Biochemist: The target is the sensor of ECF-type sigma factor from a Flavobacteriales bacterium.

Target sequence: MKKFLATLALALPFGLLAQNDLVELVRSDVRTEMRAIVTLNMGLTEAESEKFWPLYDAYEQDRKGLWDRKIALLKEYAEVYEGMTNEQAQDLLGRVMKLDTEFDATRTKHIKLMEKALPATLVGRFYQIDTRLAKLMDLQLSEEIPLAIPTEEAPQKGMKE

Starting minibinder sequence: GYEKFFEKIKESDDMQKVLDEFFDFARSQTKSEDLKIFLRKFKNFASNFLNLLVEIGGGNKALTLKVQKEYLRQLVKNTVKVMKKLVPKE

Computed backbone of the complex, before any changes:
């Protein structure tokens, strides 16, 4: 395996590029999907669109890294879930909880910025759409993610008790 | 090759059919089983999303179709870019 991968790396960067390109394709599609849903649900006038879309784009740019981190964290979990140690579980759990907090904080920041330029009823409508989208995305991602498999305690602890 | 799908998006009122045809063609362009599996899964996500847009559109068929076309145009554009990188001309 290592020798085969080294040979492939010498011949073609496509292996590394292909992996990154597929990830970027999925990321690009998610952004396009969210924009489509917002377009359908907001019913913006032309004047409202001129104010809203720059604010939405700033929010998406600020949030972009959080989605990347969530996907990377889910991939890491998928790689280890069958034999996950308590240490790995504790680390992944802490990172998930922190990430959830960062998502909420980023949304709150940008909602406040939108309120400075747009009526609160319009901003409230966006908030409802955005939170529903996040829940739909989380459900779709979870369909690919198995539930954790509880592991036995380390032999030292379990045997001595 | 791929350019015909932009015309199909423009001319059709059935974006599910165009999506299916595009991914059938894209899958025919590679012998890589891993890429074929990815393309099948990616098409399923896109198909589910086209259906979601119908639900969100709430009976506004003209707006829904317009939004579906814009989505599919971007999907096809981005997927073709990746396919040209991953499946070099022989």

Structural biologist: All the structures and binding effects discussed here are computed predictions rather than measurements.

Biochemist: The first trial changes binder Pro88 to Lys, in helix 4. The proline has no consistent contact with the target. What happens?

Structural biologist: The predicted effect is positive. Lys88 has no lasting target partner either, so the contacts don't explain the gain. This variant becomes the template, the best design so far, on which new mutations are made and judged.

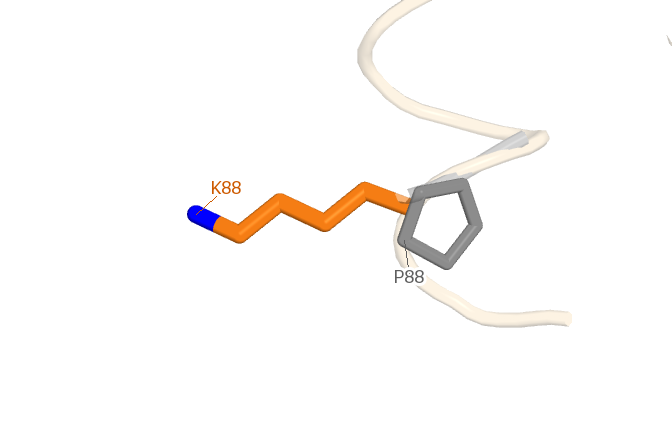
Pro88 to Lys, with the old binder overlaid on the new pose, the old side chain gray and the new orange; target residues, blue in close-ups, are too distant to appear here. Here and below, any dashes link polar atoms that lie close in one sampled model; some don't hold up in repeat predictions, and the text doesn't count them.

Biochemist: What about Asn78 to His, in helix 4? The asparagine only grazes target Leu25 and Ser28.

Structural biologist: Predicted binding is about the same. His78 rests against target Ser28, while binder Thr79 loses contact with target Leu25, so one contact may simply replace another. The template keeps Asn78.

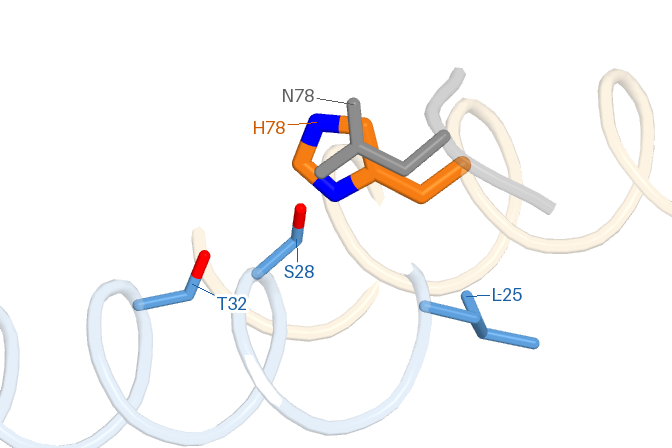
Asn78 to His, with target Leu25, Ser28 and Thr32.

Biochemist: Binder Leu75, also in helix 4, makes marginal contact with target Asp29. How does Leu75 to Val fare?

Structural biologist: It is expected to hurt greatly, and the binder can no longer be placed reliably on the target. So light a contact hardly explains that. Valine is shorter and less favorable in helices, so it may disturb the binder's own structure. Leu75 stays.

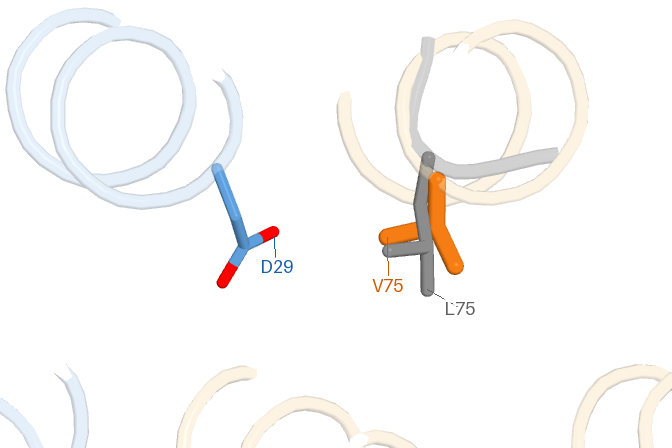
Leu75 to Val, overlaid on the template's pose, with target Asp29.

Biochemist: The next trial pairs Phe38 to Glu with Val67 to Trp. Phe38, in helix 3, lies against target Phe14, Leu22, Leu25 and Val26. Val67, in helix 4, meets target Ala36, Thr39 and Leu40.

Structural biologist: Predicted binding is far weaker, with no dependable arrangement from which to read new contacts. Glutamate would bring a charge into a hydrophobic patch, and tryptophan may be too bulky for the valine's space. Either could be responsible, and neither is kept.

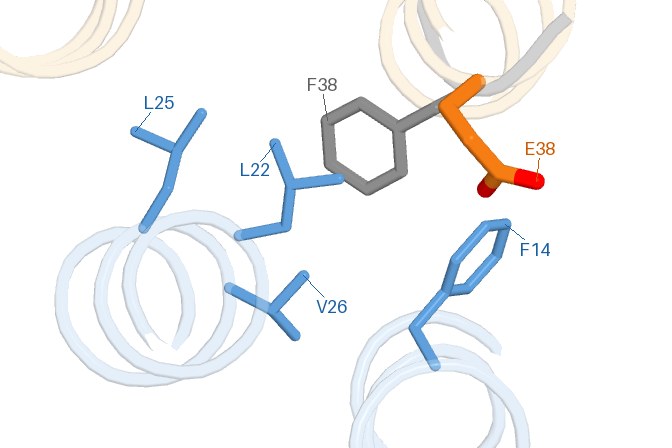
Phe38 to Glu, overlaid on the template's pose, with target Phe14, Leu22, Leu25 and Val26.

Biochemist: What of Phe45 to Arg with Leu52 to Tyr, both in helix 3? Phe45 touches target Leu10, and Leu52 touches target Phe4.

Structural biologist: Together they are expected to help. Arg45 still touches target Leu10 and adds salt bridges to target Asp29 and Glu33. Tyr52 reaches target Ile37 as well as Phe4, and binder Asn78 gains a hydrogen bond to target Ser28.

Arginine plausibly suits this spot because its hydrocarbon stem can lie against leucine while its positive tip meets the acids. The larger tyrosine may cover more hydrophobic surface. The trial doesn't separate their contributions, and both join Lys88 in the template.

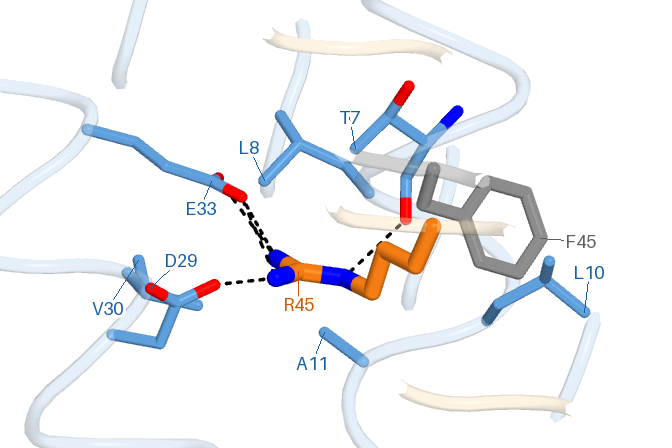
Phe45 to Arg, with target residues including Leu10, Asp29 and Glu33.

Biochemist: Now take Phe49 to Glu with Tyr71 to Asn. Phe49, in helix 3, contacts target Phe4, Glu33, Ala36 and Ile37. Tyr71, in helix 4, lies along target Asp29, Thr32 and Glu33, hydrogen bonding to that aspartate.

Structural biologist: The predicted effect is negative. Glu49 touches only target Glu33, with its charge near both that acid and Asp29. Asn71 retains just target Thr32. Binder Gln74 and Leu86 also lose contact with target Thr32 and Asp21, respectively. Charge repulsion and lost aromatic packing are both likely costs, and the template is unchanged.

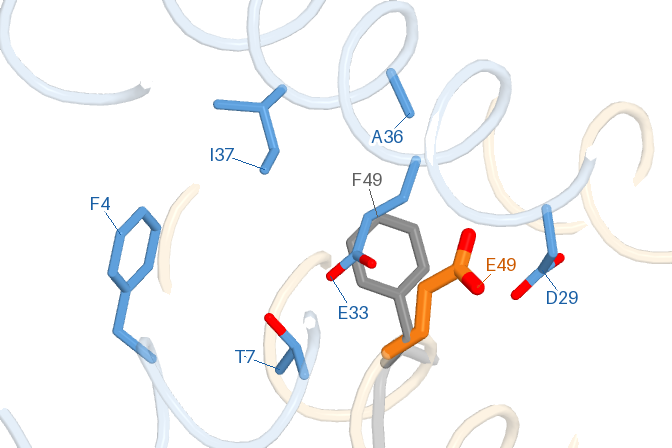
Phe49 to Glu, with target residues including Phe4, Asp29, Glu33, Ala36 and Ile37.

Biochemist: And Phe42 to Leu with Leu63 to Lys? Phe42, in helix 3, covers target Leu25, Val26 and Asp29, while Leu63, in helix 4, meets target Leu40.

Structural biologist: Predicted binding hardly moves. Leu42 holds only target Leu25, but binder Leu75 now settles against target Asp29, perhaps compensating. Lys63 still meets target Leu40, presumably through its hydrocarbon stem. Neither mutation is carried forward.

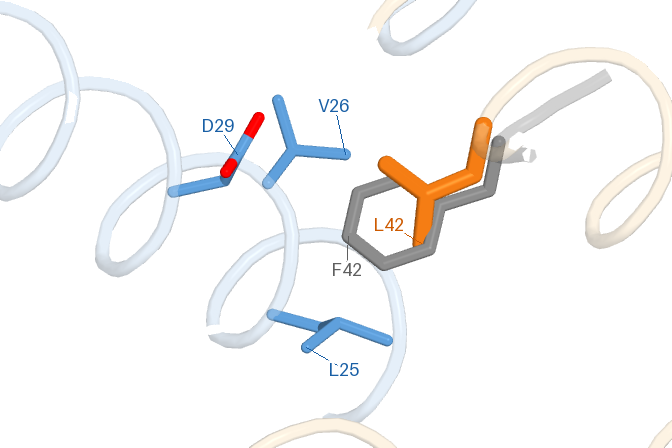
Phe42 to Leu, with target Leu25, Val26 and Asp29.

Biochemist: Suppose Phe42 to Leu, at that same patch, comes with Gln74 to Glu. Gln74, in helix 4, touches target Thr32.

Structural biologist: The predicted effect is neutral, so the template stands. Leu42 again keeps target Leu25, and binder Leu75 gains target Asp29. Glu74 still touches target Thr32, suggesting that this contact depends more on shape than on charge.

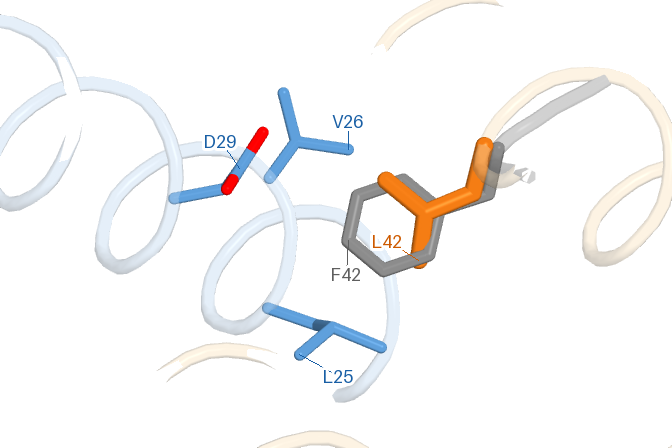
Phe42 to Leu in this pairing, beside target Leu25, Val26 and Asp29.

Biochemist: How about Phe49 to Tyr with Tyr52 to Arg? Both original rings touch target Phe4 and Ile37, and Phe49 also meets target Glu33 and Ala36.

Structural biologist: The predicted effect is strongly negative. Tyr49 hydrogen bonds to the backbone of target Glu33 but loses target Phe4. Arg52 merely brushes target Met1, and binder Ile56 loses target Ile37. The hydrophobic cluster seems to loosen, though this pair alone can't show which mutation is responsible. Both are dropped.

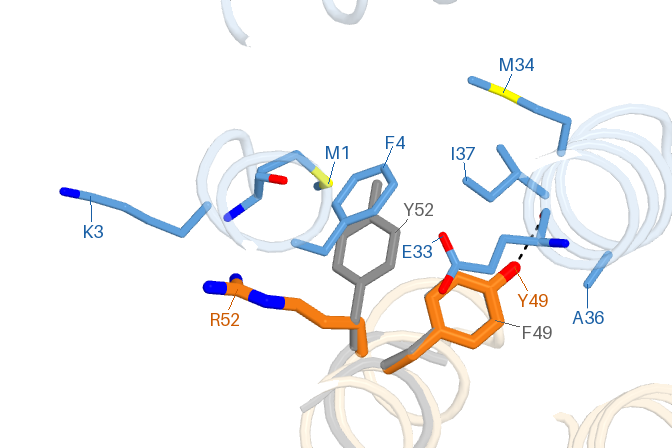
Phe49 to Tyr and Tyr52 to Arg, with target residues including Met1, Phe4, Glu33 and Ile37.

Biochemist: Another trial combines Asn48 to Gly and Asn78 to His. Asn48, in helix 3, skims target Thr7, and Asn78 now hydrogen bonds to target Ser28.

Structural biologist: No real change in binding is expected. Gly48 has no regular target partner, His78 trades the hydrogen bond for packing against target Ser28, and binder Arg45 gains a hydrogen bond to the backbone of target Ala9. Neither asparagine appears essential, but the template retains both.

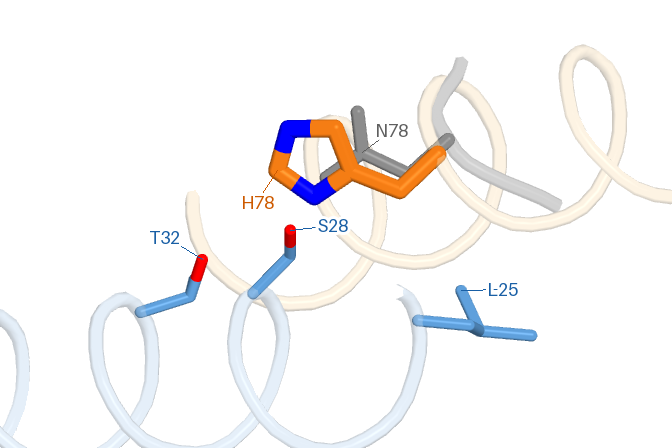
Asn78 to His, beside target Leu25, Ser28 and Thr32.

Biochemist: What does Phe49 to Tyr do alone? The phenylalanine sits among target Phe4, Glu33, Ala36 and Ile37.

Structural biologist: Predicted binding is much weaker. Tyr49 keeps all those neighbors and adds a hydrogen bond to the backbone of target Glu33, while binder Val67 loses target Thr39. The contacts don't readily explain so large a drop. Perhaps burying the hydroxyl costs more than its bond repays, or it shifts the fit. This mutation could also account for the loss seen alongside Arg52. Phe49 stays.

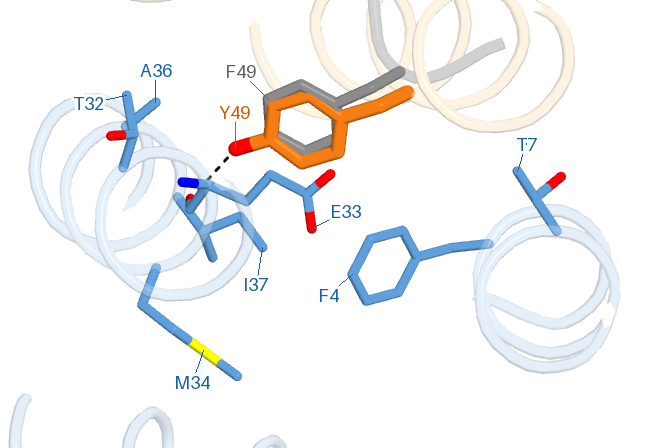
Phe49 to Tyr, with target residues including Phe4, Glu33, Ala36 and Ile37.

Biochemist: Consider Glu55 to Asp with Val67 to Ala. Glu55, in helix 3, has no persistent target contact, while Val67 touches target Ala36, Thr39 and Leu40.

Structural biologist: The pair is expected to hurt. Ala67 reaches only target Leu40, although binder Leu35 picks up target Leu22. Reduced packing by the smaller alanine is a plausible cause, but aspartate is less favorable in helices than glutamate and may contribute. Neither is adopted.

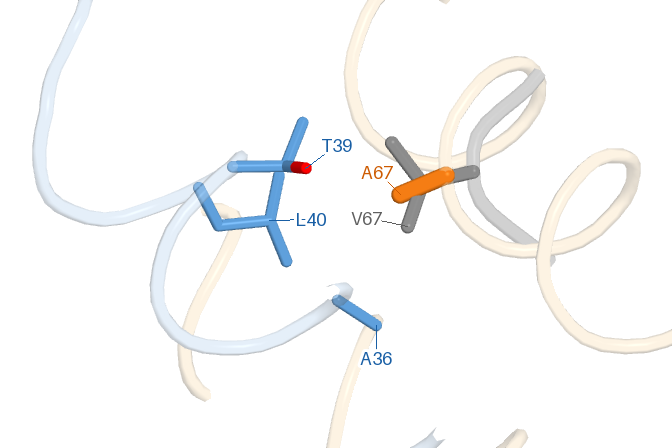
Val67 to Ala, with target Ala36, Thr39 and Leu40.

Biochemist: What follows from Tyr52 to Leu with Ile56 to Met, in helix 3? Tyr52 contacts target Phe4 and Ile37, and Ile56 contacts target Ile37 and Leu40.

Structural biologist: Predicted binding stays roughly level, and the template holds. Leu52 only just reaches target Phe4, while Met56 keeps target Ile37 but not Leu40. This tolerance hints that Arg45 supplies much of the earlier gain it shares with Tyr52, though the accompanying methionine leaves that uncertain.

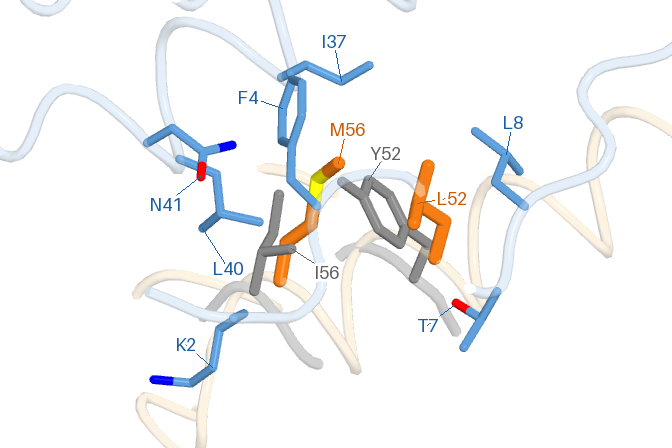
Ile56 to Met and Tyr52 to Leu, with target residues including Phe4, Ile37 and Leu40.

Biochemist: And Phe42 to Gln with Tyr71 to Arg? Phe42 covers target Leu25, Val26 and Asp29. Tyr71 lies along target Asp29, Thr32 and Glu33, with its hydrogen bond to the aspartate.

Structural biologist: They are expected to hurt badly. Arg71 keeps the tyrosine's neighbors, forms salt bridges with target Asp29 and Glu33, and hydrogen bonds to target Thr32. Gln42 hydrogen bonds to target Asp29 but gives up the hydrophobic contacts.

The new polar bonds may not repay uncovering target Leu25 and Val26. Binder Arg45 also already pairs with those acids, so another arginine might add little or crowd it. The causes can't be separated, and both mutations are discarded.

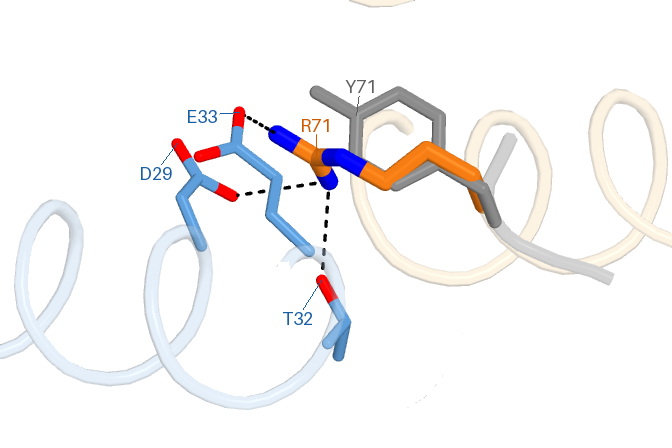
Tyr71 to Arg, with target Asp29, Thr32 and Glu33.

Biochemist: What about Phe42 to Leu by itself, replacing the ring over target Leu25, Val26 and Asp29?

Structural biologist: Predicted binding is essentially unchanged. Leu42 keeps target Leu25, and binder Leu75 again moves against target Asp29. A smaller hydrophobic side chain seems sufficient here, but it offers no advantage, so Phe42 remains.

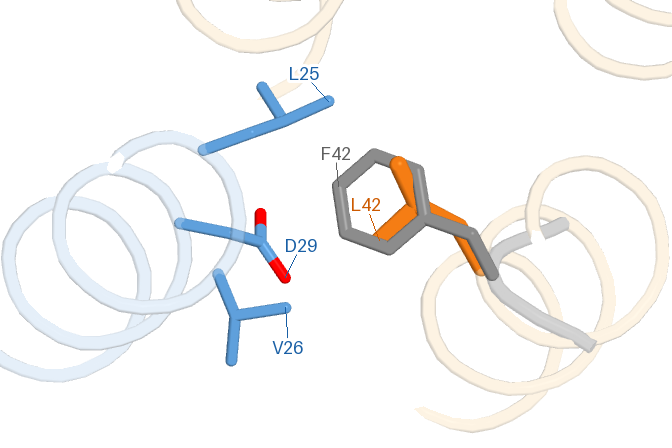
Phe42 to Leu alone, with target Leu25, Val26 and Asp29.

Biochemist: Binder Asp34, in helix 3, makes no sustained contact with the target. What does Asp34 to Glu do?

Structural biologist: The predicted effect is negligible. Glu34 finds no regular partner either, as seems reasonable for a slightly longer side chain of the same charge. The template keeps Asp34.

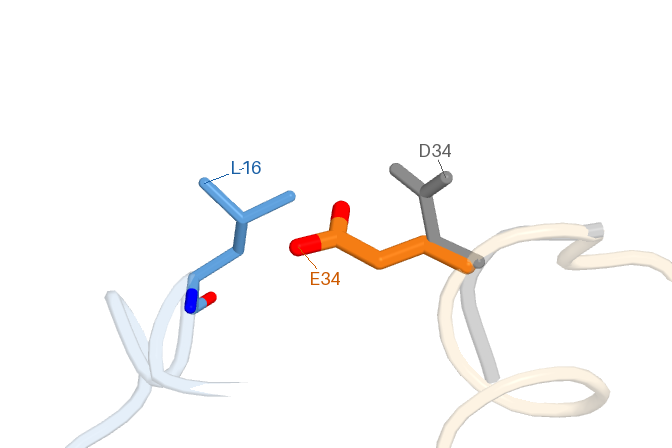
Asp34 to Glu, with target Leu16.

Biochemist: Which design comes out best overall?

Structural biologist: The template carrying Pro88 to Lys, Phe45 to Arg and Leu52 to Tyr. Its predicted binding is far stronger than the starting design's, and its interface is modelled with confidence.

Final sequence: GYEKFFEKIKESDDMQKVLDEFFDFARSQTKSEDLKIFLRKFKNRASNFLNYLVEIGGGNKALTLKVQKEYLRQLVKNTVKVMKKLVKKE

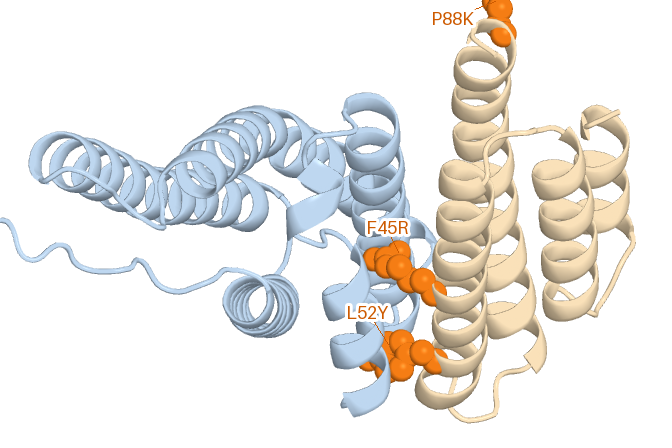
The final complex, with the target pale blue, the binder pale orange and the side chains that differ from the start as orange spheres.

Biochemist: So what does this target want from a binder?

Structural biologist: The predictions favor a largely hydrophobic face on binder helices 3 and 4, with polar partners for the target's acids. Binder Phe38 and Phe42 cover the patch around target Leu25 and Val26, and leucine also serves at 42. Binder Phe49, Tyr52, Leu53, Ile56, Leu63 and Val67 cover the region of target Phe4, Ala36, Ile37 and Leu40. Between these patches, target Asp29 and Glu33 are met by binder Arg45 and Tyr71, while binder Lys85 pairs with target Asp21. Binder Lys88 is favored for reasons the contacts don't reveal.

The clearest mutations to avoid are Phe49 to Tyr and Leu75 to Val, each very costly alone in the predictions. Paired trials also argue, less directly, against acids at binder positions 38 and 49, glutamine at 42, much larger or smaller residues at 67, and asparagine or arginine at 71. Positions 34, 48, 63, 74 and 78 appear more forgiving. Overall, the predictions favor adding complementary charge while preserving the hydrophobic fit, since extra hydrogen bonds and salt bridges alone do not ensure stronger predicted binding.